How does a binder grip a surface made largely of β-strands, where greasy side chains lie among charges and backbone groups that need hydrogen-bond partners? That is the problem posed by this site on the chemotaxis protein CheW from Halobacteriaceae, and our binder is a nanobody. Every verdict on binding comes from evaluating predicted structures, so structures and outcomes alike are computed, not measured.

The target: MAAVAAYQVLEFELGGKRYCVALEAVDEIVTNENEITEIPQAPAEVVGVTDLRGETTTIIDPRRALGLSTGAEAKYVVVFATDEEPIGWLIEDVSQVAAHEERALDESVATDAVNGVFKREETFSIWVDPTSIHDTALEAT

The starting nanobody: QVQLQESGGGLVQAGGSLRLSCAASGSSISGLSAGWYRQAPGKQREFVAISLTRFTIYAGSVKGRFTISRDNAKNTVYLQMNSLEPEDTAVYYCNVLAGVNEYWGQGTQVTVSA

In silico complex, binder last:
């Protein structure tokens, strides 16, 4: 039986473009309605902290890390499973969950934060590595 | 291999309710990502509700009105649709992710009249 690599992802909107992260990295998604307390002198990517069910969560705006416009309202927070403190991303909207085959991945555009692009029919989904973004943002502090 | 069959669509007046069912066969869908999507004529398919193992996500336009649920014993995913509006008129599809595969039903029509 031939092995087929698969990527199950959460697809979402940032800066008018579709992005995705590995579904297994996602712990939960909540509406962006909690107050965020800013941290003085935090890296530009770090919006602040919020309390999610009694647990302090660091909030990052990935648009700042990706060089995107931050003008659109961020409707949701994607919370990532980590070994340490929870980290959440502000995202504009949720698009879907999807499964991509390895052959749909175009790695020619990869960077430290971007694993590649999944091409599907007439759409693109930019595959981001949350660990890379988190390490850069938290290391600067 | 998973086969999905939607049912429960139909014609309903605004303010009414419908419950969609998505019966899965071939393999258990317990623990798999399952969701509902819809496509209105001339529009792109959009997400409605997605049930993951630990949480559920709803589209903003349906939050508070629609509820996704599962019955693992019946291997079935449901969408309870309340306070229906004409803008909810669409073909509704269920979807399950299993490993490398996306499985889709053939869809069920929901029509909401004013």

Numbering is sequential along each chain and follows no antibody scheme. Each mutant is built on the running best, initially the starting nanobody, and compared with it.

Problem. The binder's I50, in CDR2, rests against target Q96 and V97. Is I50R predicted to strengthen or weaken binding?

Solution. To weaken it greatly. No reliable pose emerges, probably because a long, charged side chain suits this packed position poorly.

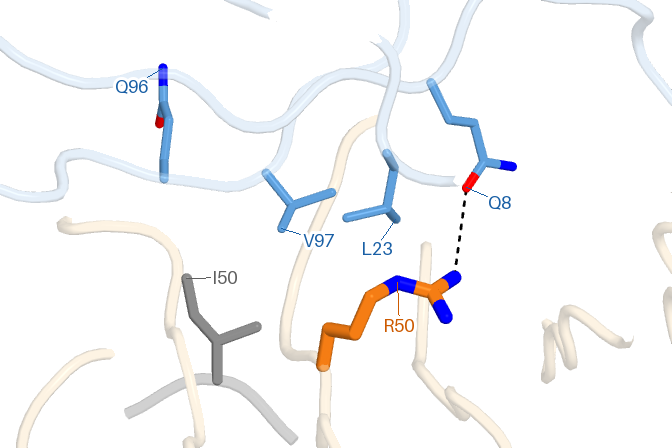
I50R near target Q8, L23, Q96 and V97, with the old side chain gray, the new one orange and target residues blue. Here and below, any dashes link polar atoms that lie close in one sampled model; the description keeps to bonds found in a majority of the models.

Problem. In CDR2, R54 forms a salt bridge with target D27. In CDR3, L97 contacts target Q8, V97 and A98, while the binder's A98 grazes Q8. Should R54K/L97V/A98D be avoided?

Solution. Yes, predicted binding drops. Lysine bonds to the backbone of target V26 in place of the salt bridge, valine exchanges target Q8 for A99, and binder G99 loses its hydrogen bond to Q8. These losses may all contribute.

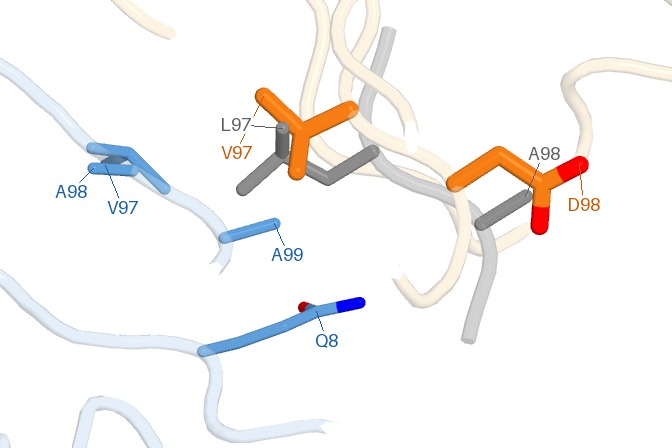
L97V and A98D beside target Q8, V97, A98 and A99.

Problem. I57, in CDR2, lies against target I29 and V94. Is the nanobody expected to bind better with I57V?

Solution. Yes, better. Valine keeps target I29 and trades V94 for Y76, suggesting that a shorter side chain settles more comfortably here. This becomes the running best.

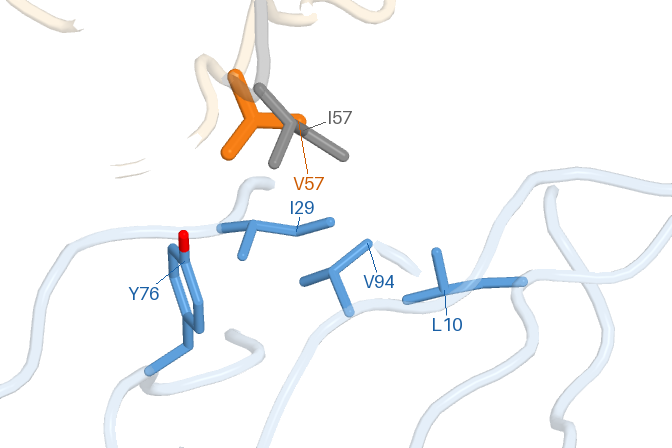
I57V with target I29, Y76 and V94.

Problem. Binder L97 sits against target Q8, V97 and A98. Is L97F predicted to strengthen or weaken binding?

Solution. To weaken it sharply. The complex has no dependable pose; the rigid ring may not fit where leucine does.

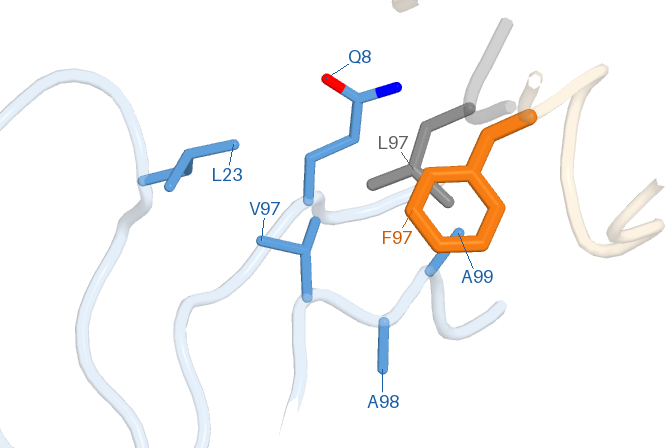
L97F among target Q8, L23, V97 and A98.

Problem. Binder I50 touches target Q96 and V97, L52 in CDR2 touches target L23, and L97 meets target Q8, V97 and A98. Should I50V/L52F/L97I be avoided?

Solution. Yes, predicted binding falls steeply. Valine loses target Q96, while the other two keep their partners. The contacts alone hardly explain so large a fall.

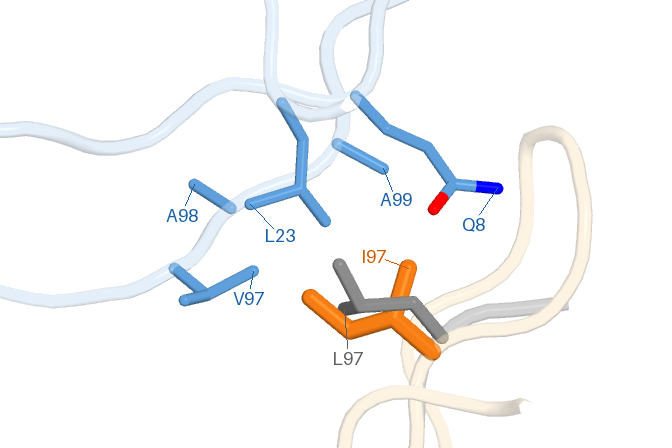
L97I with target Q8, L23, V97 and A98.

Problem. Consider histidine in place of L97, against target Q8, V97 and A98. Is modelled binding better with L97H?

Solution. No, far worse, and the pose is uncertain. Since phenylalanine fares similarly, ring shape may matter as well as polarity.

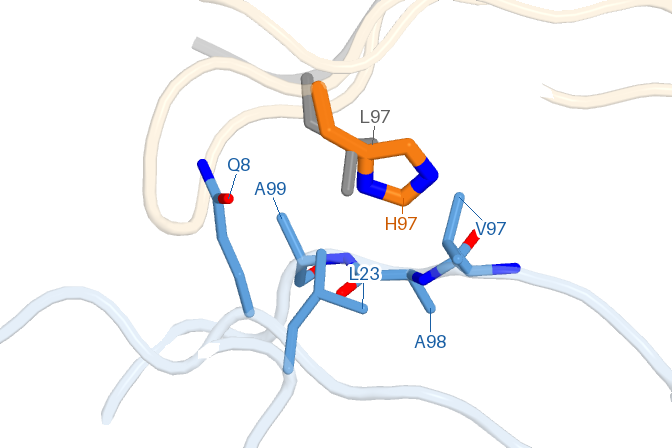
L97H, laid onto the earlier design's pose, near target Q8, V97 and A98.

Problem. E102, in CDR3, contacts target A98 and A99, hydrogen-bonds to the A99 backbone and pairs with target R120. Is E102W predicted to strengthen or weaken binding?

Solution. To weaken it severely. No convincing pose remains, plausibly because tryptophan adds bulk and removes the carboxylate that pairs with arginine.

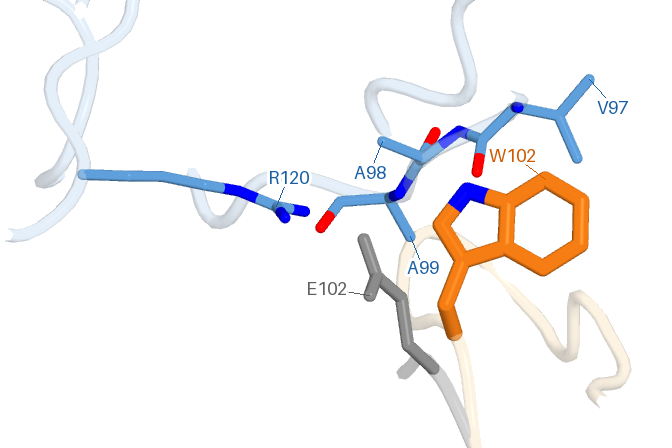
E102W, laid onto the earlier design's pose, near target A98, A99 and R120.

Problem. N101, in CDR3, only brushes target A99. Should N101R be avoided?

Solution. Not necessarily; it is predicted to be neutral. Arginine skims target A99 and E101 without forming a salt bridge, and is not carried forward.

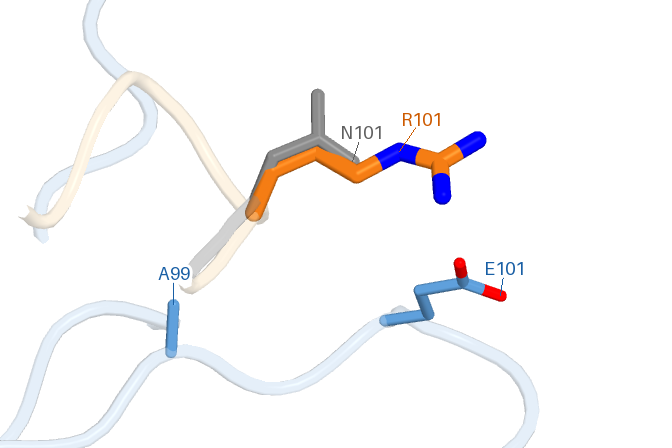
N101R beside target A99 and E101.

Problem. G99, in CDR3, hydrogen-bonds through its backbone to target Q8. Should we expect better binding with G99P?

Solution. No, much worse, with no trustworthy pose. Proline lacks a backbone NH and restricts the loop's shape, either of which could disrupt that bond.

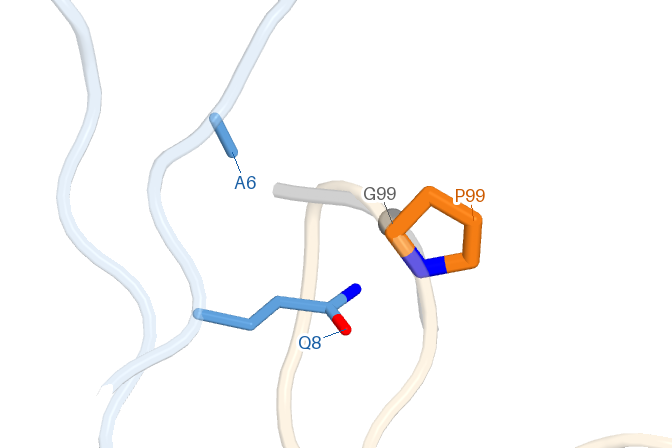
G99P near target A6 and Q8.

Problem. The binder's V57 leans on target I29 and Y76. Is V57T predicted to strengthen or weaken binding?

Solution. To strengthen it. Threonine still contacts target I29 and adds a hydrogen bond to its backbone. A hydroxyl on a valine-sized side chain apparently outweighs the lost packing, including that of binder I50 on target Q96. The running best now carries T57.

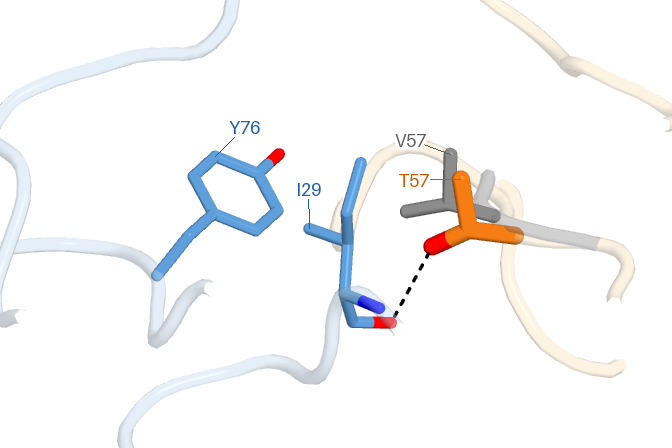
V57T with target I29 and Y76.

Problem. S33, in CDR1, grazes target V97. In CDR2, R54 now bonds to the backbone of target V26, and F55 spans target V26 through I29. Should S33N/R54L/F55L be avoided?

Solution. Yes, computed binding drops. Asparagine bonds to target Q8 and touches L23, but binder L54 finds no lasting partner and L55 covers only target D27 and E28. The CDR2 losses probably outweigh the gain.

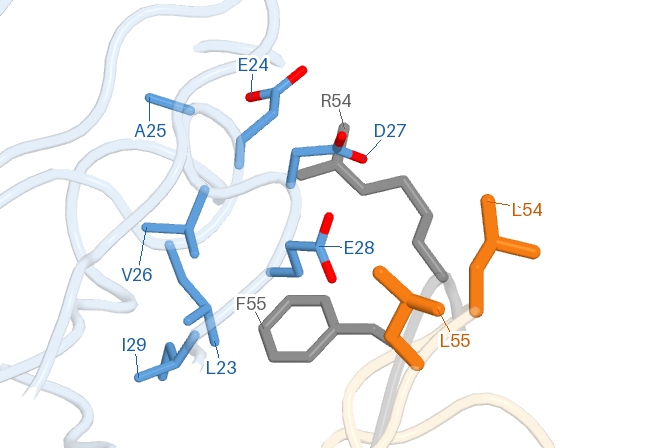
F55L and R54L along target L23 through I29.

Problem. Y58, in CDR2, now makes only glancing contact with target Y76. Is predicted binding better with Y58K?

Solution. No, far worse. Lysine forms a salt bridge with target D27, but the nanobody shifts, and its R54 and F55 both lose target V26. The new charge pair seems to come at the expense of the wider fit.

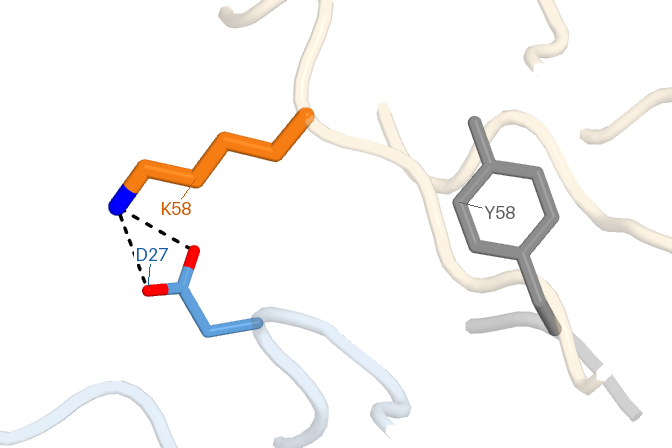
Y58K and target D27, with the old binder laid onto the new pose.

Problem. Binder R54 hydrogen-bonds to the backbone of target V26. Is R54K alone predicted to strengthen or weaken binding?

Solution. Neither; it stays about the same. Lysine bonds to the backbones of target E24 and V26, so either long, positive donor seems to serve. The running best keeps arginine.

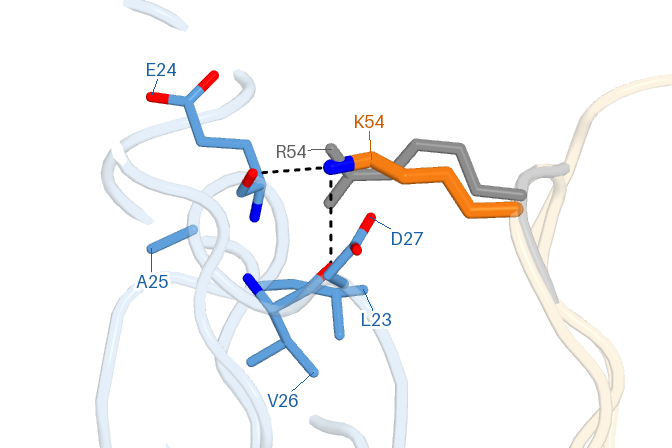
R54K near target E24, V26 and D27.

Problem. Binder S33 brushes target V97, V100 in CDR3 rests on target Y7, and E102 engages target A98, A99 and R120. Should S33T/V100A/E102D be avoided?

Solution. No, it boosts predicted binding. Threonine nestles against target L23 and V97, alanine meets target A6 and E101, and aspartate keeps glutamate's interactions. Closer packing is a plausible reason, though no single mutation can take the credit. All three enter the running best.

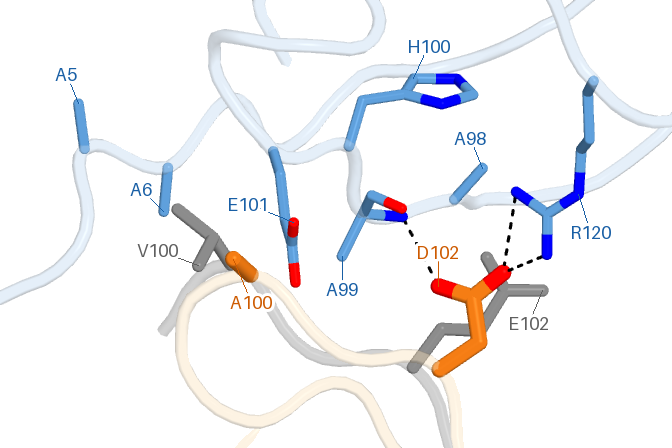
E102D and V100A with target A6, A98, A99, E101 and R120.

Problem. Binder L52 contacts target L23. Is the nanobody expected to bind better with L52F alone?

Solution. No, about the same. The ring also reaches target I29 and V97, without evident benefit, so leucine stays. This suggests that the earlier I50V/L52F/L97I mutant suffers from its other mutations or from the combination.

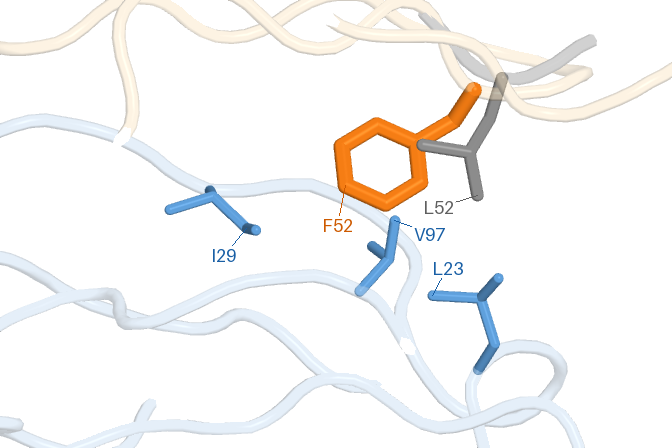
L52F with target L23, I29 and V97.

Problem. The binder's A98 scarcely reaches target Q8. Is A98V predicted to strengthen or weaken binding?

Solution. Neither. Valine makes the same marginal contact, so its extra carbons probably bury little. Alanine stays.

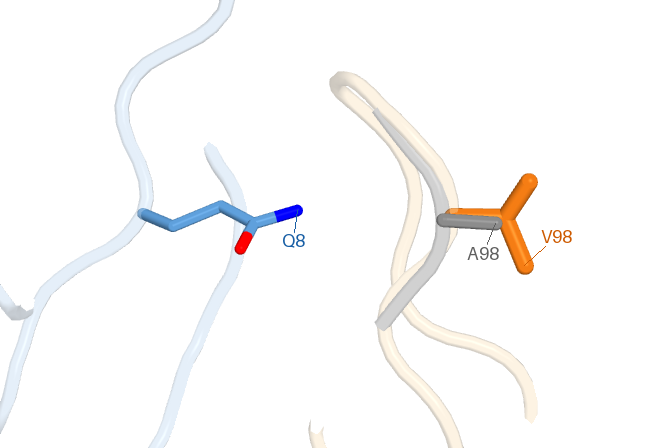
A98V beside target Q8.

Problem. Binder T33 contacts target L23 and V97, F55 covers target V26 through I29, and L97 meets target Q8, V97 and A98. Should T33G/F55V/L97P be avoided?

Solution. Yes, predicted binding drops heavily. Glycine barely reaches the target, valine keeps only target D27 and E28, and proline trades target Q8 for A99. The pose moves and hydrogen bonds to target Q8, V26 and Y76 disappear, perhaps because several supports shrink at once.

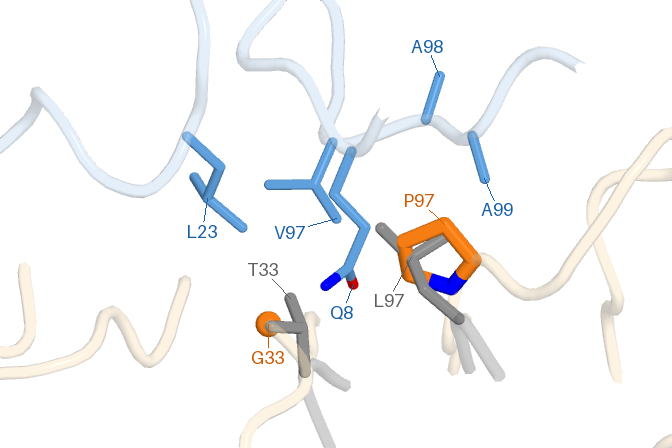
L97P and T33G near target Q8, L23, V97 and A99.

Problem. Binder Y58 lightly touches target Y76. Is modelled binding better with Y58L?

Solution. No, about the same. Leucine touches it just as lightly, suggesting that the ring is dispensable. The mutation is not kept.

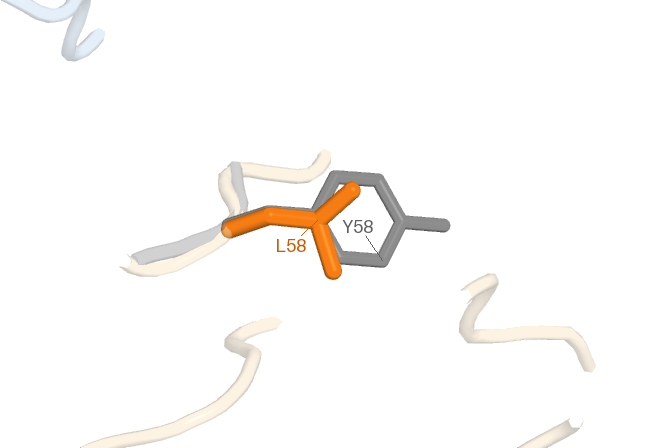
Y58L, with no target residue close enough to be drawn.

The best design overall is S33T/I57T/V100A/E102D, predicted to bind far better than the starting nanobody and with a confidently modelled interface.

Its sequence: QVQLQESGGGLVQAGGSLRLSCAASGSSISGLTAGWYRQAPGKQREFVAISLTRFTTYAGSVKGRFTISRDNAKNTVYLQMNSLEPEDTAVYYCNVLAGANDYWGQGTQVTVSA

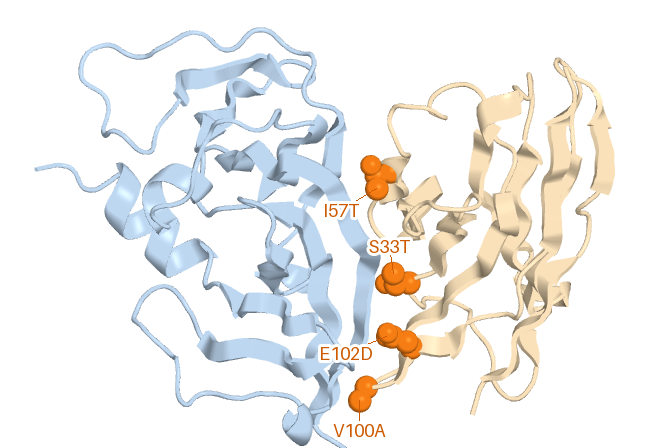
The final complex, with the target pale blue, the binder pale orange and side chains that differ from the start as orange spheres.

So what does this target want? Along its V26 to I29 stretch, the predictions favor a binder with a positive hydrogen-bond donor at 54, phenylalanine at 55 and threonine at 57, which both packs and bonds to backbone. Around target Q8, L23 and V97, they favor threonine at binder position 33, isoleucine at 50, leucine or phenylalanine at 52, leucine at 97 and glycine at 99. Further along CDR3, they favor alanine at 100 and an acid at 102, facing target R120. The preferences at 33, 55 and 100 rest only on combined mutations. The binder's framework residues Y37, R45, F47, G60 and K63 also make contacts, though no mutant tests them.

The predictions argue against arginine at binder position 50, rings at 97, proline at 99, tryptophan at 102 and lysine at 58, whose salt bridge comes with a displaced pose. They favor small adjustments that preserve the close packing and backbone hydrogen bonds, while added bulk brings no gain.